Client: The target is the DUF7668 domain-containing protein from Lachnospiraceae.

Target sequence: MLEELINLCKKVVRCLVEDNFSCLEQDNALSRVSEEDIKRVLKDYGGLISILPDEAFATNAFEVYRYNDNSGYSIDLDLWINNTRSDLTLKLDVKTDDCNKILSYRILDILVM

Starting nanobody, numbered sequentially: QVQLQESGGGLVQAGGSLRLSCAASGNNFRPLTMGWYRQAPGKEREFVASITRGGRTEYADSVKGRFTISRDNAKNTVYLQMNSLKPEDTAVYYCAVKTSLSVLDSDEEYYWGQGTQVTVSS

A model of the two together, with the target as the first chain:
């Protein structure tokens, strides 16, 4: 399960790095937040969002919380800006089936916590 | 709570220069965008300049080429170097600091300083 969540995070961040919001729209990941609002936050933070290095997942920069009803997971992931870990955090909502397979996901927020 | 301490204002002759400083402090505090606004008597507060944590700058058209904004992230301090000052630059200059950022919040929430008077005599 953890590997699947890591791969999901890598996909989402790659979409952001490539300015490919179609990728996220096709996954219905923009139901809570819009492309316009994501772009605003990235511009206001400054710098260039970067591809995640392997170390992005080996520290407290990546936190996974299972929902109490076992319907899925909440993910907090610190983004990397100019190839450096930042305090800008991606929050994902992930829904899974009874076999713990990912059914859907969406971006909850991108914020400074 | 965020606290802003402005300094560097005063009286200066037209063509002169001033450098404003604003130090931001607070518990577990890292400022995001920092900037300067000004308000002349009888006018609304207007944007002057801003700088993101990453160093991207923005200027009002009326000050481009004359004013330079910079910041020292280690000191949480923003500076405004004001050159070639004109009487129309006379105003109270306010430091503004953004401390939070979220896709869910579209409102710009700034903390504001008390202001420092800049007076440019002809």
């Amino acid at each position: 399960m953890l590997e699947e969540l890591i791969n999901l995070c890598k996909k989402v961040v790659r979409c952001l790095v490539e300015d490919n919001f179609s990728c996220l729209e096709q996954d219905n990941a923009l139901s809570r937040v819009s492309e316009e609002d994501i772009k605003r936050v990235l511009k206001d933070y400054g710098g260039l969002i970067s591809i995640l290095p392997d170390e992005a997942f080996a520290t407290n920069a990546f936190e996974v919380y299972r929902y109490n009803d076992n319907s899925g997971y909440s993910i907090d992931l610190d983004l990397w800006i100019n190839n450096t870990r930042s305090d800008l955090t991606l929050k994902l909502d992930v829904k899974t089936d009874d076999c713990n397979k990912i059914l859907s996901y969406r971006i909850l927020d991108i914020l400074v916590m | 709570q965020v606290q802003l301490q402005e300094s560097g204002g005063g009286l200066v002759q037209a063509g002169g220069s001033l450098r404003l400083s604003c130090a931001a402090s607070g518990n577990n505090f890292r400022p995001l965008t920092m900037g300067w606004y000004r308000q002349a008597p009888g006018k609304e507060r207007e944007f002057v300049a801003s700088i993101t944590r990453g160093g991207r700058t923005e200027y009002a058209d009326s000050v481009k080429g004359r004013f330079t904004i910079s910041r020292d992230n280690a000191k949480n301090t923003v500076y405004l170097q004001m050159n070639s000052l004109k009487p129309e630059d006379t105003a109270v200059y306010y430091c503004a600091v953004k401390t939070s950022l979220s896709v869910l919040d579209s409102d710009e929430e700034y903390y504001w300083g008390q202001g420092t008077q800049v007076t440019v005599s002809s």

Consultant: Every structure and outcome here is a computed prediction, with nothing measured.

Client: What do G54A and D105Y do to the nanobody?

Consultant: The modelled interaction gets weaker, so the starting design stays. G54 in CDR2 only grazes target Y45, while the backbone of D105 in CDR3 hydrogen-bonds to target R40. The mutant has no reliable placement, leaving the cause unclear.

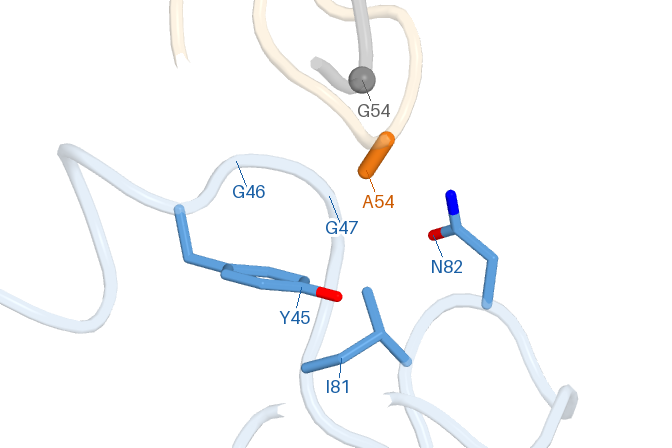
G54A near target Y45 and G46, with the old side chain gray, the new one orange and target residues blue. In every panel, a dashed line is a polar contact in that particular model; the discussion ignores those that don't recur across predictions.

Client: What about G54A with L101V?

Consultant: This also weakens the modelled interaction. L101 in CDR3 rests against target V41, D44, Y45 and V112, and pairs backbones with V112. Shorter, branched valine may reach that surface poorly, but its position is uncertain and G54A could share the blame.

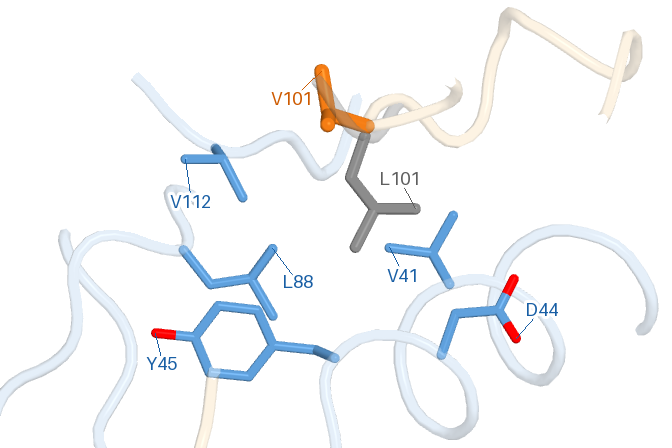
L101V beside target V41, Y45 and V112.

Client: And L101A, S102R and V103Y, all in CDR3?

Consultant: The modelled interaction becomes far weaker, with no dependable pose. S102 hydrogen-bonds to target R40 and D109, and V103 nestles among target V33, D37, I38, V41 and I110. Tyrosine may overfill that pocket, arginine may repel R40, and alanine gives up most of leucine's nonpolar surface.

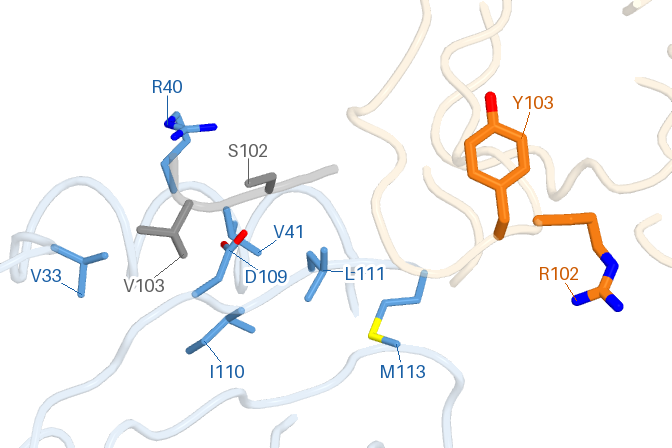
V103Y and S102R overlaid on the earlier pose, near target V33, R40 and D109.

Client: How do L32V, S102A and S106V fare?

Consultant: They give a weaker modelled interaction and an uncertain pose. L32 in CDR1 lies against target Y45 and V112, and S106 in CDR3 skims target R40. Shortening the leucine or removing the S102 hydroxyl near target D109 might be responsible.

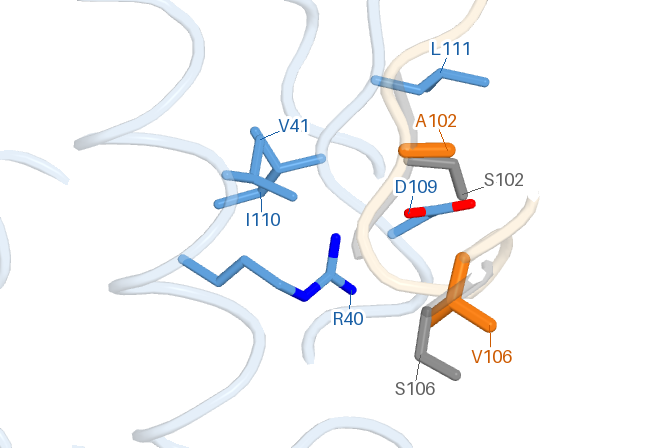
S102A and S106V with target R40 and D109.

Client: Suppose the mutations are R53H, R56M and L101Y.

Consultant: The modelled interaction weakens. In CDR2, R53 hydrogen-bonds to target Y45 and forms a salt bridge with target D87, whereas R56 only brushes target K43 and G47. Shorter, mostly neutral histidine probably loses the bridge, and tyrosine may crowd the L101 site, though no trustworthy pose confirms either.

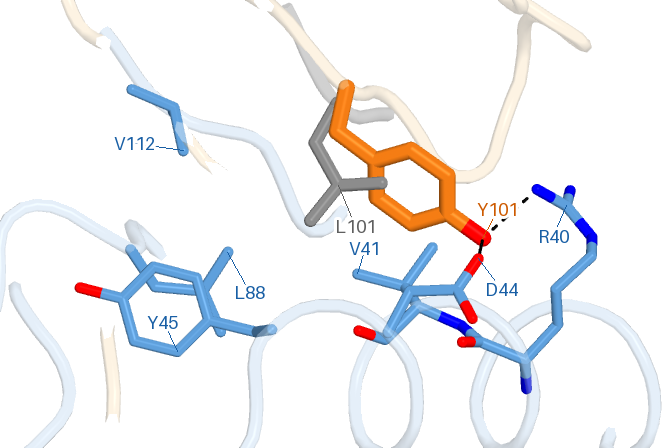
L101Y among target V41, D44, Y45 and V112.

Client: What happens with L101D, V103I and S106E?

Consultant: A far weaker modelled interaction results, and the mutant cannot be placed reliably. Aspartate would put a negative charge on a largely nonpolar patch beside target D44. That is a plausible penalty, but it cannot be separated from the larger isoleucine or the added glutamate.

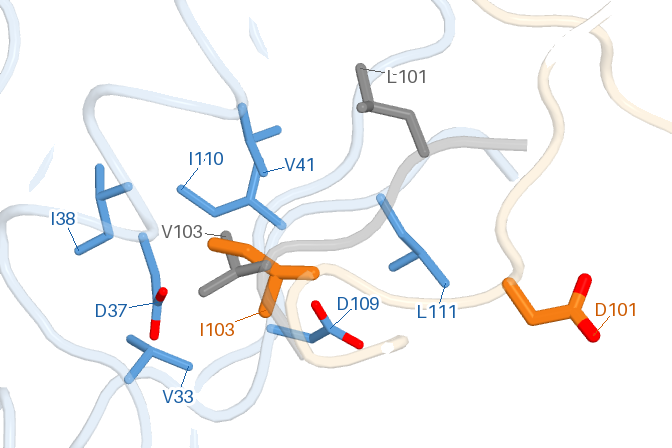
V103I and L101D near target V33, V41 and I110.

Client: And K98S, S102R and V103F?

Consultant: Again the modelled interaction is much weaker, without a settled pose. Serine cannot replace the salt bridge from K98 in CDR3 to target D44. Arginine and phenylalanine also add bulk where the loop runs close to target D109 and I110, possibly forcing it away.

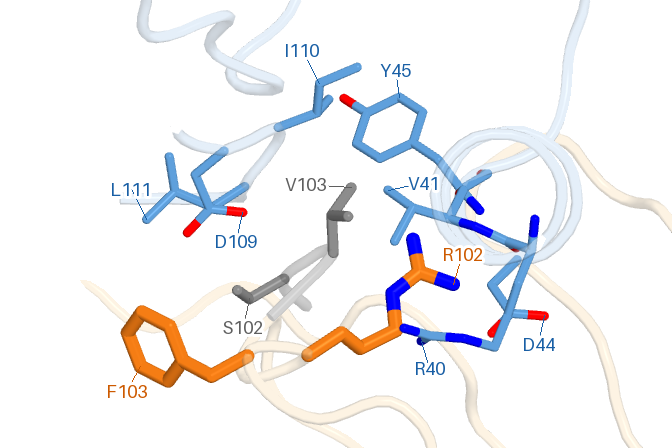
V103F and S102R superimposed on the earlier pose, with target R40, D109 and I110.

Client: What do R56D, V103S and D107E give?

Consultant: The modelled interaction gets stronger, making this the best design so far. D56 meets target G46 and hydrogen-bonds to the G47 backbone. S103 fills less of the pocket than valine, but keeps the backbone bonds and adds side-chain hydrogen bonds to target D109 and I110. E107 in CDR3, like the aspartate before it, makes no lasting contact.

Elsewhere, binder T52 and G54 gain hydrogen bonds to the backbone of target Y45, and binder R53 settles against that tyrosine as L32 leaves it. The new polar contacts probably help, though no single mutation can take the credit. All three carry forward.

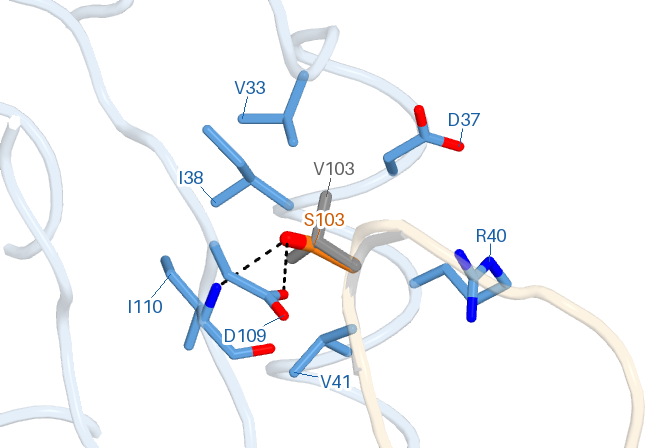
V103S among target V33, D37, D109 and I110.

Client: From there, what about R30S, L101M and L104G?

Consultant: The modelled interaction weakens sharply, and the pose is unresolved. R30 in CDR1 has a salt bridge to target D87 and a hydrogen bond to the target M113 backbone, while L104 in CDR3 covers target R32, V33 and D109. Serine and glycine likely surrender those contacts, and flexible methionine may fit the L101 site differently.

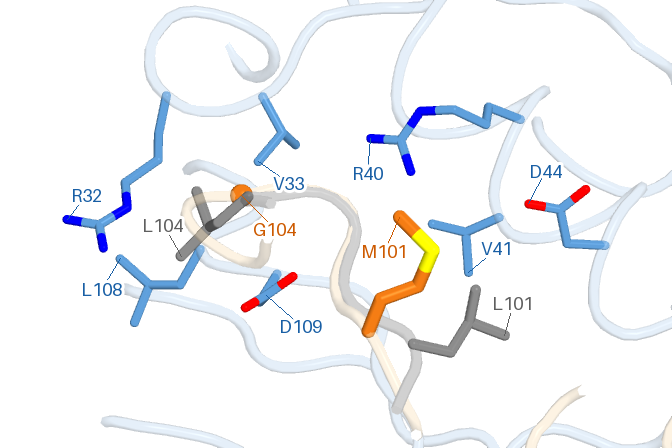
L101M and L104G with target R32, V33, V41 and D109.

Client: How about T52K, L104N and D105Q?

Consultant: The modelled interaction is weaker. In CDR2, K52 trades threonine's bond to the target Y45 backbone for one to the K43 backbone, and lies along Y45 and G46. Q105 loses a faint contact with target R40. N104 gains a backbone bond to target D109 but leaves R32 and V33, so lost leucine packing may outweigh the gains.

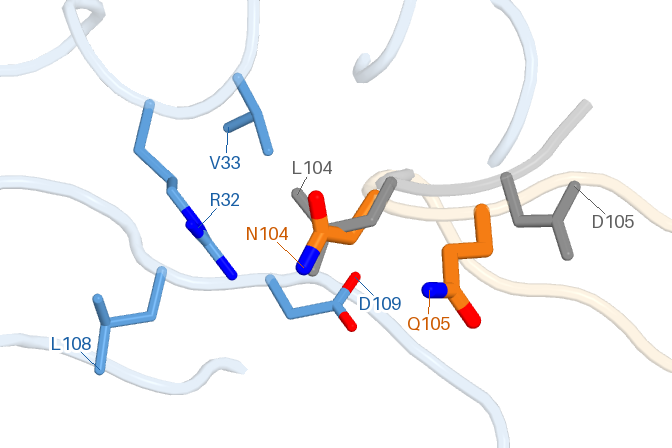
L104N and D105Q near target R32, V33 and D109.

Client: And T52P, D56E and D105N?

Consultant: These make the modelled interaction far weaker, with no credible placement. T52 and D56 hold the target backbone at Y45 and G47, while D105 hardly engages. Proline lacks threonine's hydroxyl and may distort CDR2, and the longer glutamate may overshoot its partner.

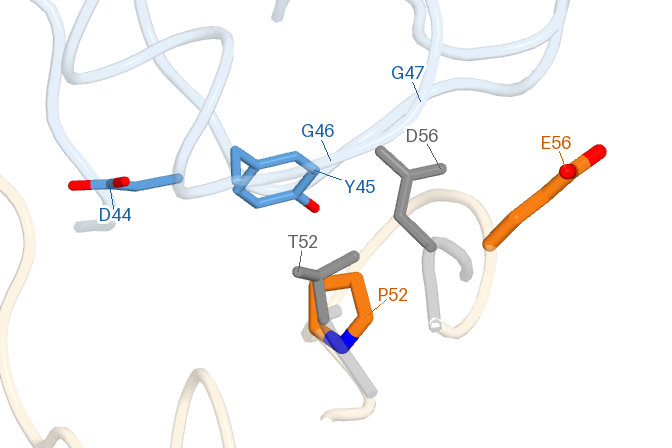
T52P and D56E beside target Y45, G46 and G47.

Client: What comes of D56R, L101A and S102R?

Consultant: The modelled interaction gets much weaker. The mutations remove the aspartate that bonds to target G47, trim the leucine lying on target V41 and V112, and bring positive charge near target R40. Any could hurt, and the pose is too uncertain to say which.

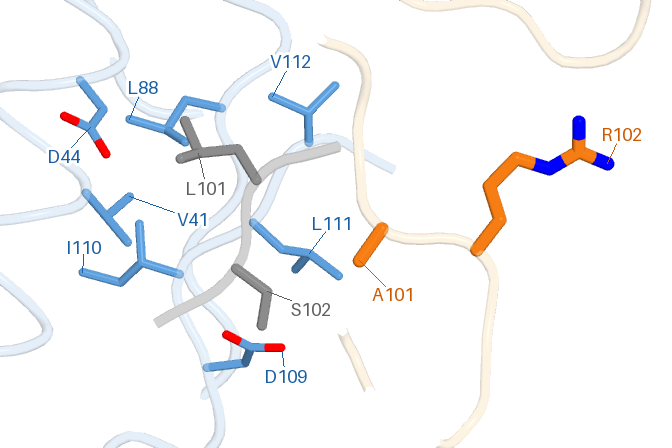
L101A and S102R laid over the earlier pose, near target V41, D109 and V112.

Client: What about G54A, S102G and D105Y?

Consultant: They strengthen the modelled interaction, and this mutant becomes the best design so far. A54 keeps the backbone bond to target Y45 and loses one to N82, but now sits against Y45 and G46. G102 gives up serine's bonds to target R40 and D109, and Y105 only skims target R40 and V41. Binder R30 gains a bond to the target V112 backbone, while binder L32 moves from V112 to target D44 and Y45, which binder L101 releases.

G54A and D105Y together weaken the starting design's modelled interaction, so context matters. Glycine's flexibility may let CDR3 resettle, or the mutations already retained may make the difference.

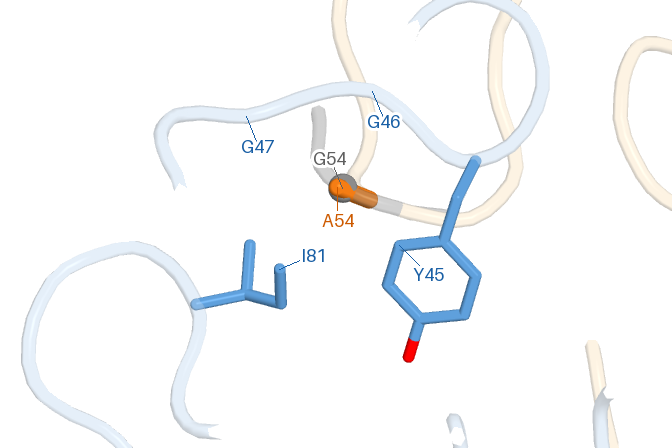
G54A with target Y45, G46, G47 and I81.

Client: On that design, what do R30V, R53F and Y105K do?

Consultant: The modelled interaction turns far weaker, leaving no reliable pose. Both arginines touch target V112, and R53 also lies against target Y45 and bridges to D87. Phenylalanine cannot supply that charge, valine lacks arginine's reach, and lysine may be unwelcome near target R40.

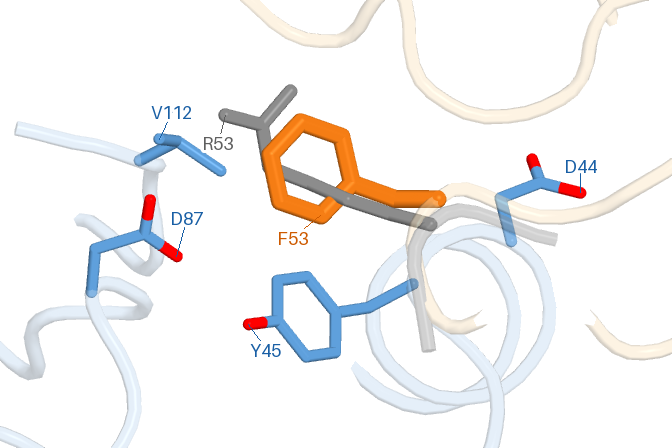
R53F beside target Y45, D87 and V112.

Client: And R30P, L32M and G102K?

Consultant: Here too the modelled interaction is much weaker. P30 loses arginine's hold on target V112, M32 shifts from target D44 toward V112 while keeping Y45, and K102 merely grazes target D109. Binder K98 also stops resting against D44. Losing R30 is a plausible cause, though it is not isolated.

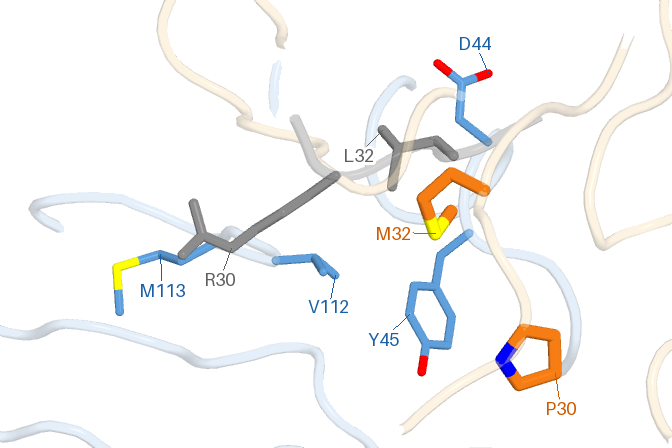
L32M and R30P near target D44, Y45 and V112.

Client: How does T52Y with A54V compare?

Consultant: The modelled interaction is essentially unchanged, so neither mutation is kept. Where T52 touches only target G46, tyrosine spreads across K43 to G46, and V54 adds contact with target G47. Binder D56, however, loses its hydrogen bond to G47, perhaps cancelling the extra packing.

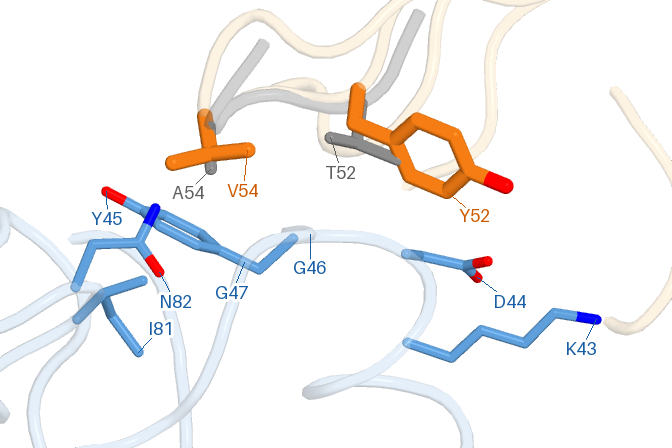
A54V and T52Y along target K43 to G47.

Client: What about R53L, Y105W and E107R?

Consultant: The modelled interaction weakens greatly, and the mutant's placement is doubtful. Y105 and E107 make only glancing contacts, so suspicion falls on losing the R53 salt bridge to target D87. The new arginine could also repel target R40.

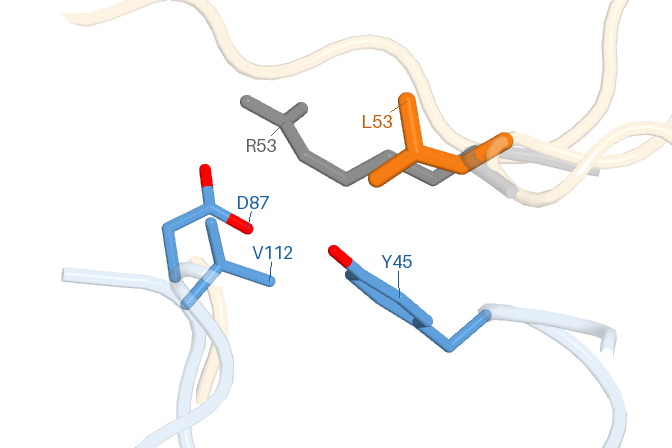
R53L with target Y45, D87 and V112.

Client: And T52M, Y105F and E107F?

Consultant: That mutant has a weaker modelled interaction. M52 touches target G46 as threonine does, F105 reaches target V33, F107 leans on target R40, and binder L104 gains a backbone bond to target D109. These contacts do not explain the decline.

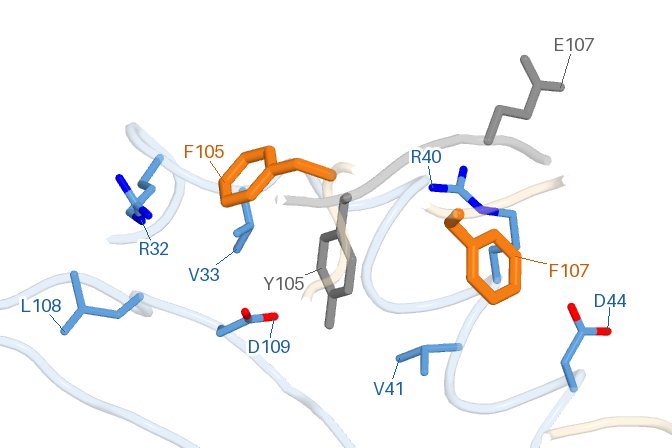
Y105F and E107F near target V33, R40 and D109.

Client: What do T52F and K98N do?

Consultant: The modelled interaction gets stronger, and both are kept. F52 extends from target G46 across D44 and Y45, while N98 replaces the salt bridge to D44 with a hydrogen bond. Binder L32 leaves target Y45, but G102 now pairs backbones with target V112, S103 meets target L111, and L104 reaches target D37. The broad aromatic face and a repositioned CDR3 may both contribute.

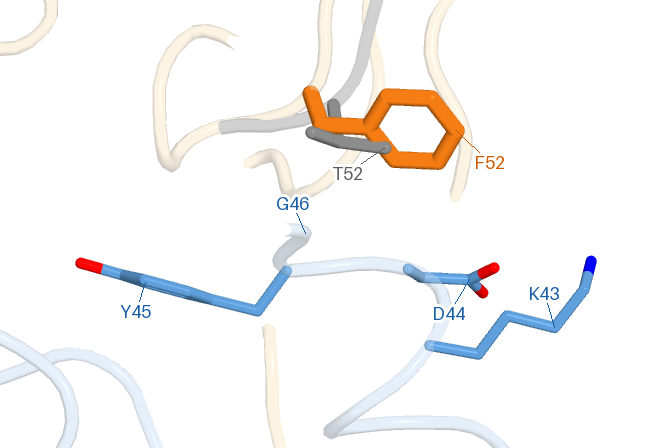
T52F beside target K43, D44, Y45 and G46.

Client: Which design is best overall?

Consultant: That last mutant: QVQLQESGGGLVQAGGSLRLSCAASGNNFRPLTMGWYRQAPGKEREFVASIFRAGDTEYADSVKGRFTISRDNAKNTVYLQMNSLKPEDTAVYYCAVNTSLGSLYSEEEYYWGQGTQVTVSS

It carries T52F, G54A, R56D, K98N, S102G, V103S, D105Y and D107E. Its modelled interaction is far stronger than the starting design's, with moderate confidence in the predicted interface.

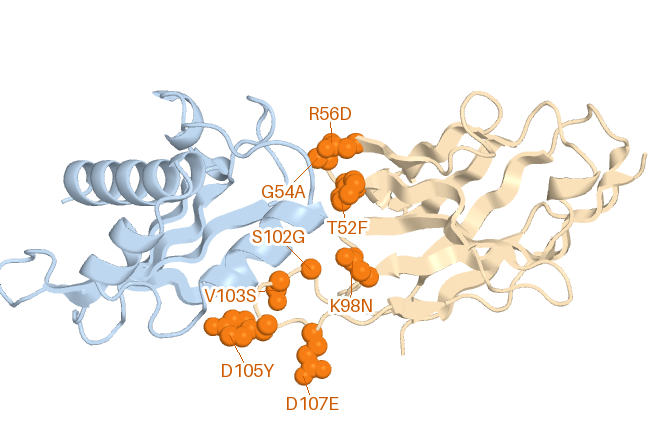
The final complex, with the target pale blue, the binder pale orange and side chains that differ from the start as orange spheres.

Client: So what does this target want from a binder?

Consultant: The predictions favor a CDR2 that follows target D44 to G47, with phenylalanine at 52, alanine at 54 and aspartate at 56 combining packing with bonds to the target backbone. They favor arginine at 53 for target Y45 and D87, and arginine at 30 for target V112. Target D44 accepts a neutral hydrogen-bonding partner at 98, with binder L32 alongside.

In CDR3, they favor small residues at 102 and 103, and backbone pairing with target I110 and V112. Binder L104 ends up in the largely nonpolar pocket around target V33, I38 and V41 that V103 first occupies, with binder Y105 against target V33 and D109.

They disfavor replacing either arginine, putting long positive side chains at 102 or aromatics at 103, stripping the leucine from 104, and introducing proline at 30 or 52. Every mutant altering L101 also has a weaker modelled interaction, although that residue is not among the final contacts. Because the mutations come in groups, these preferences are inferences, and they can change with the surrounding sequence.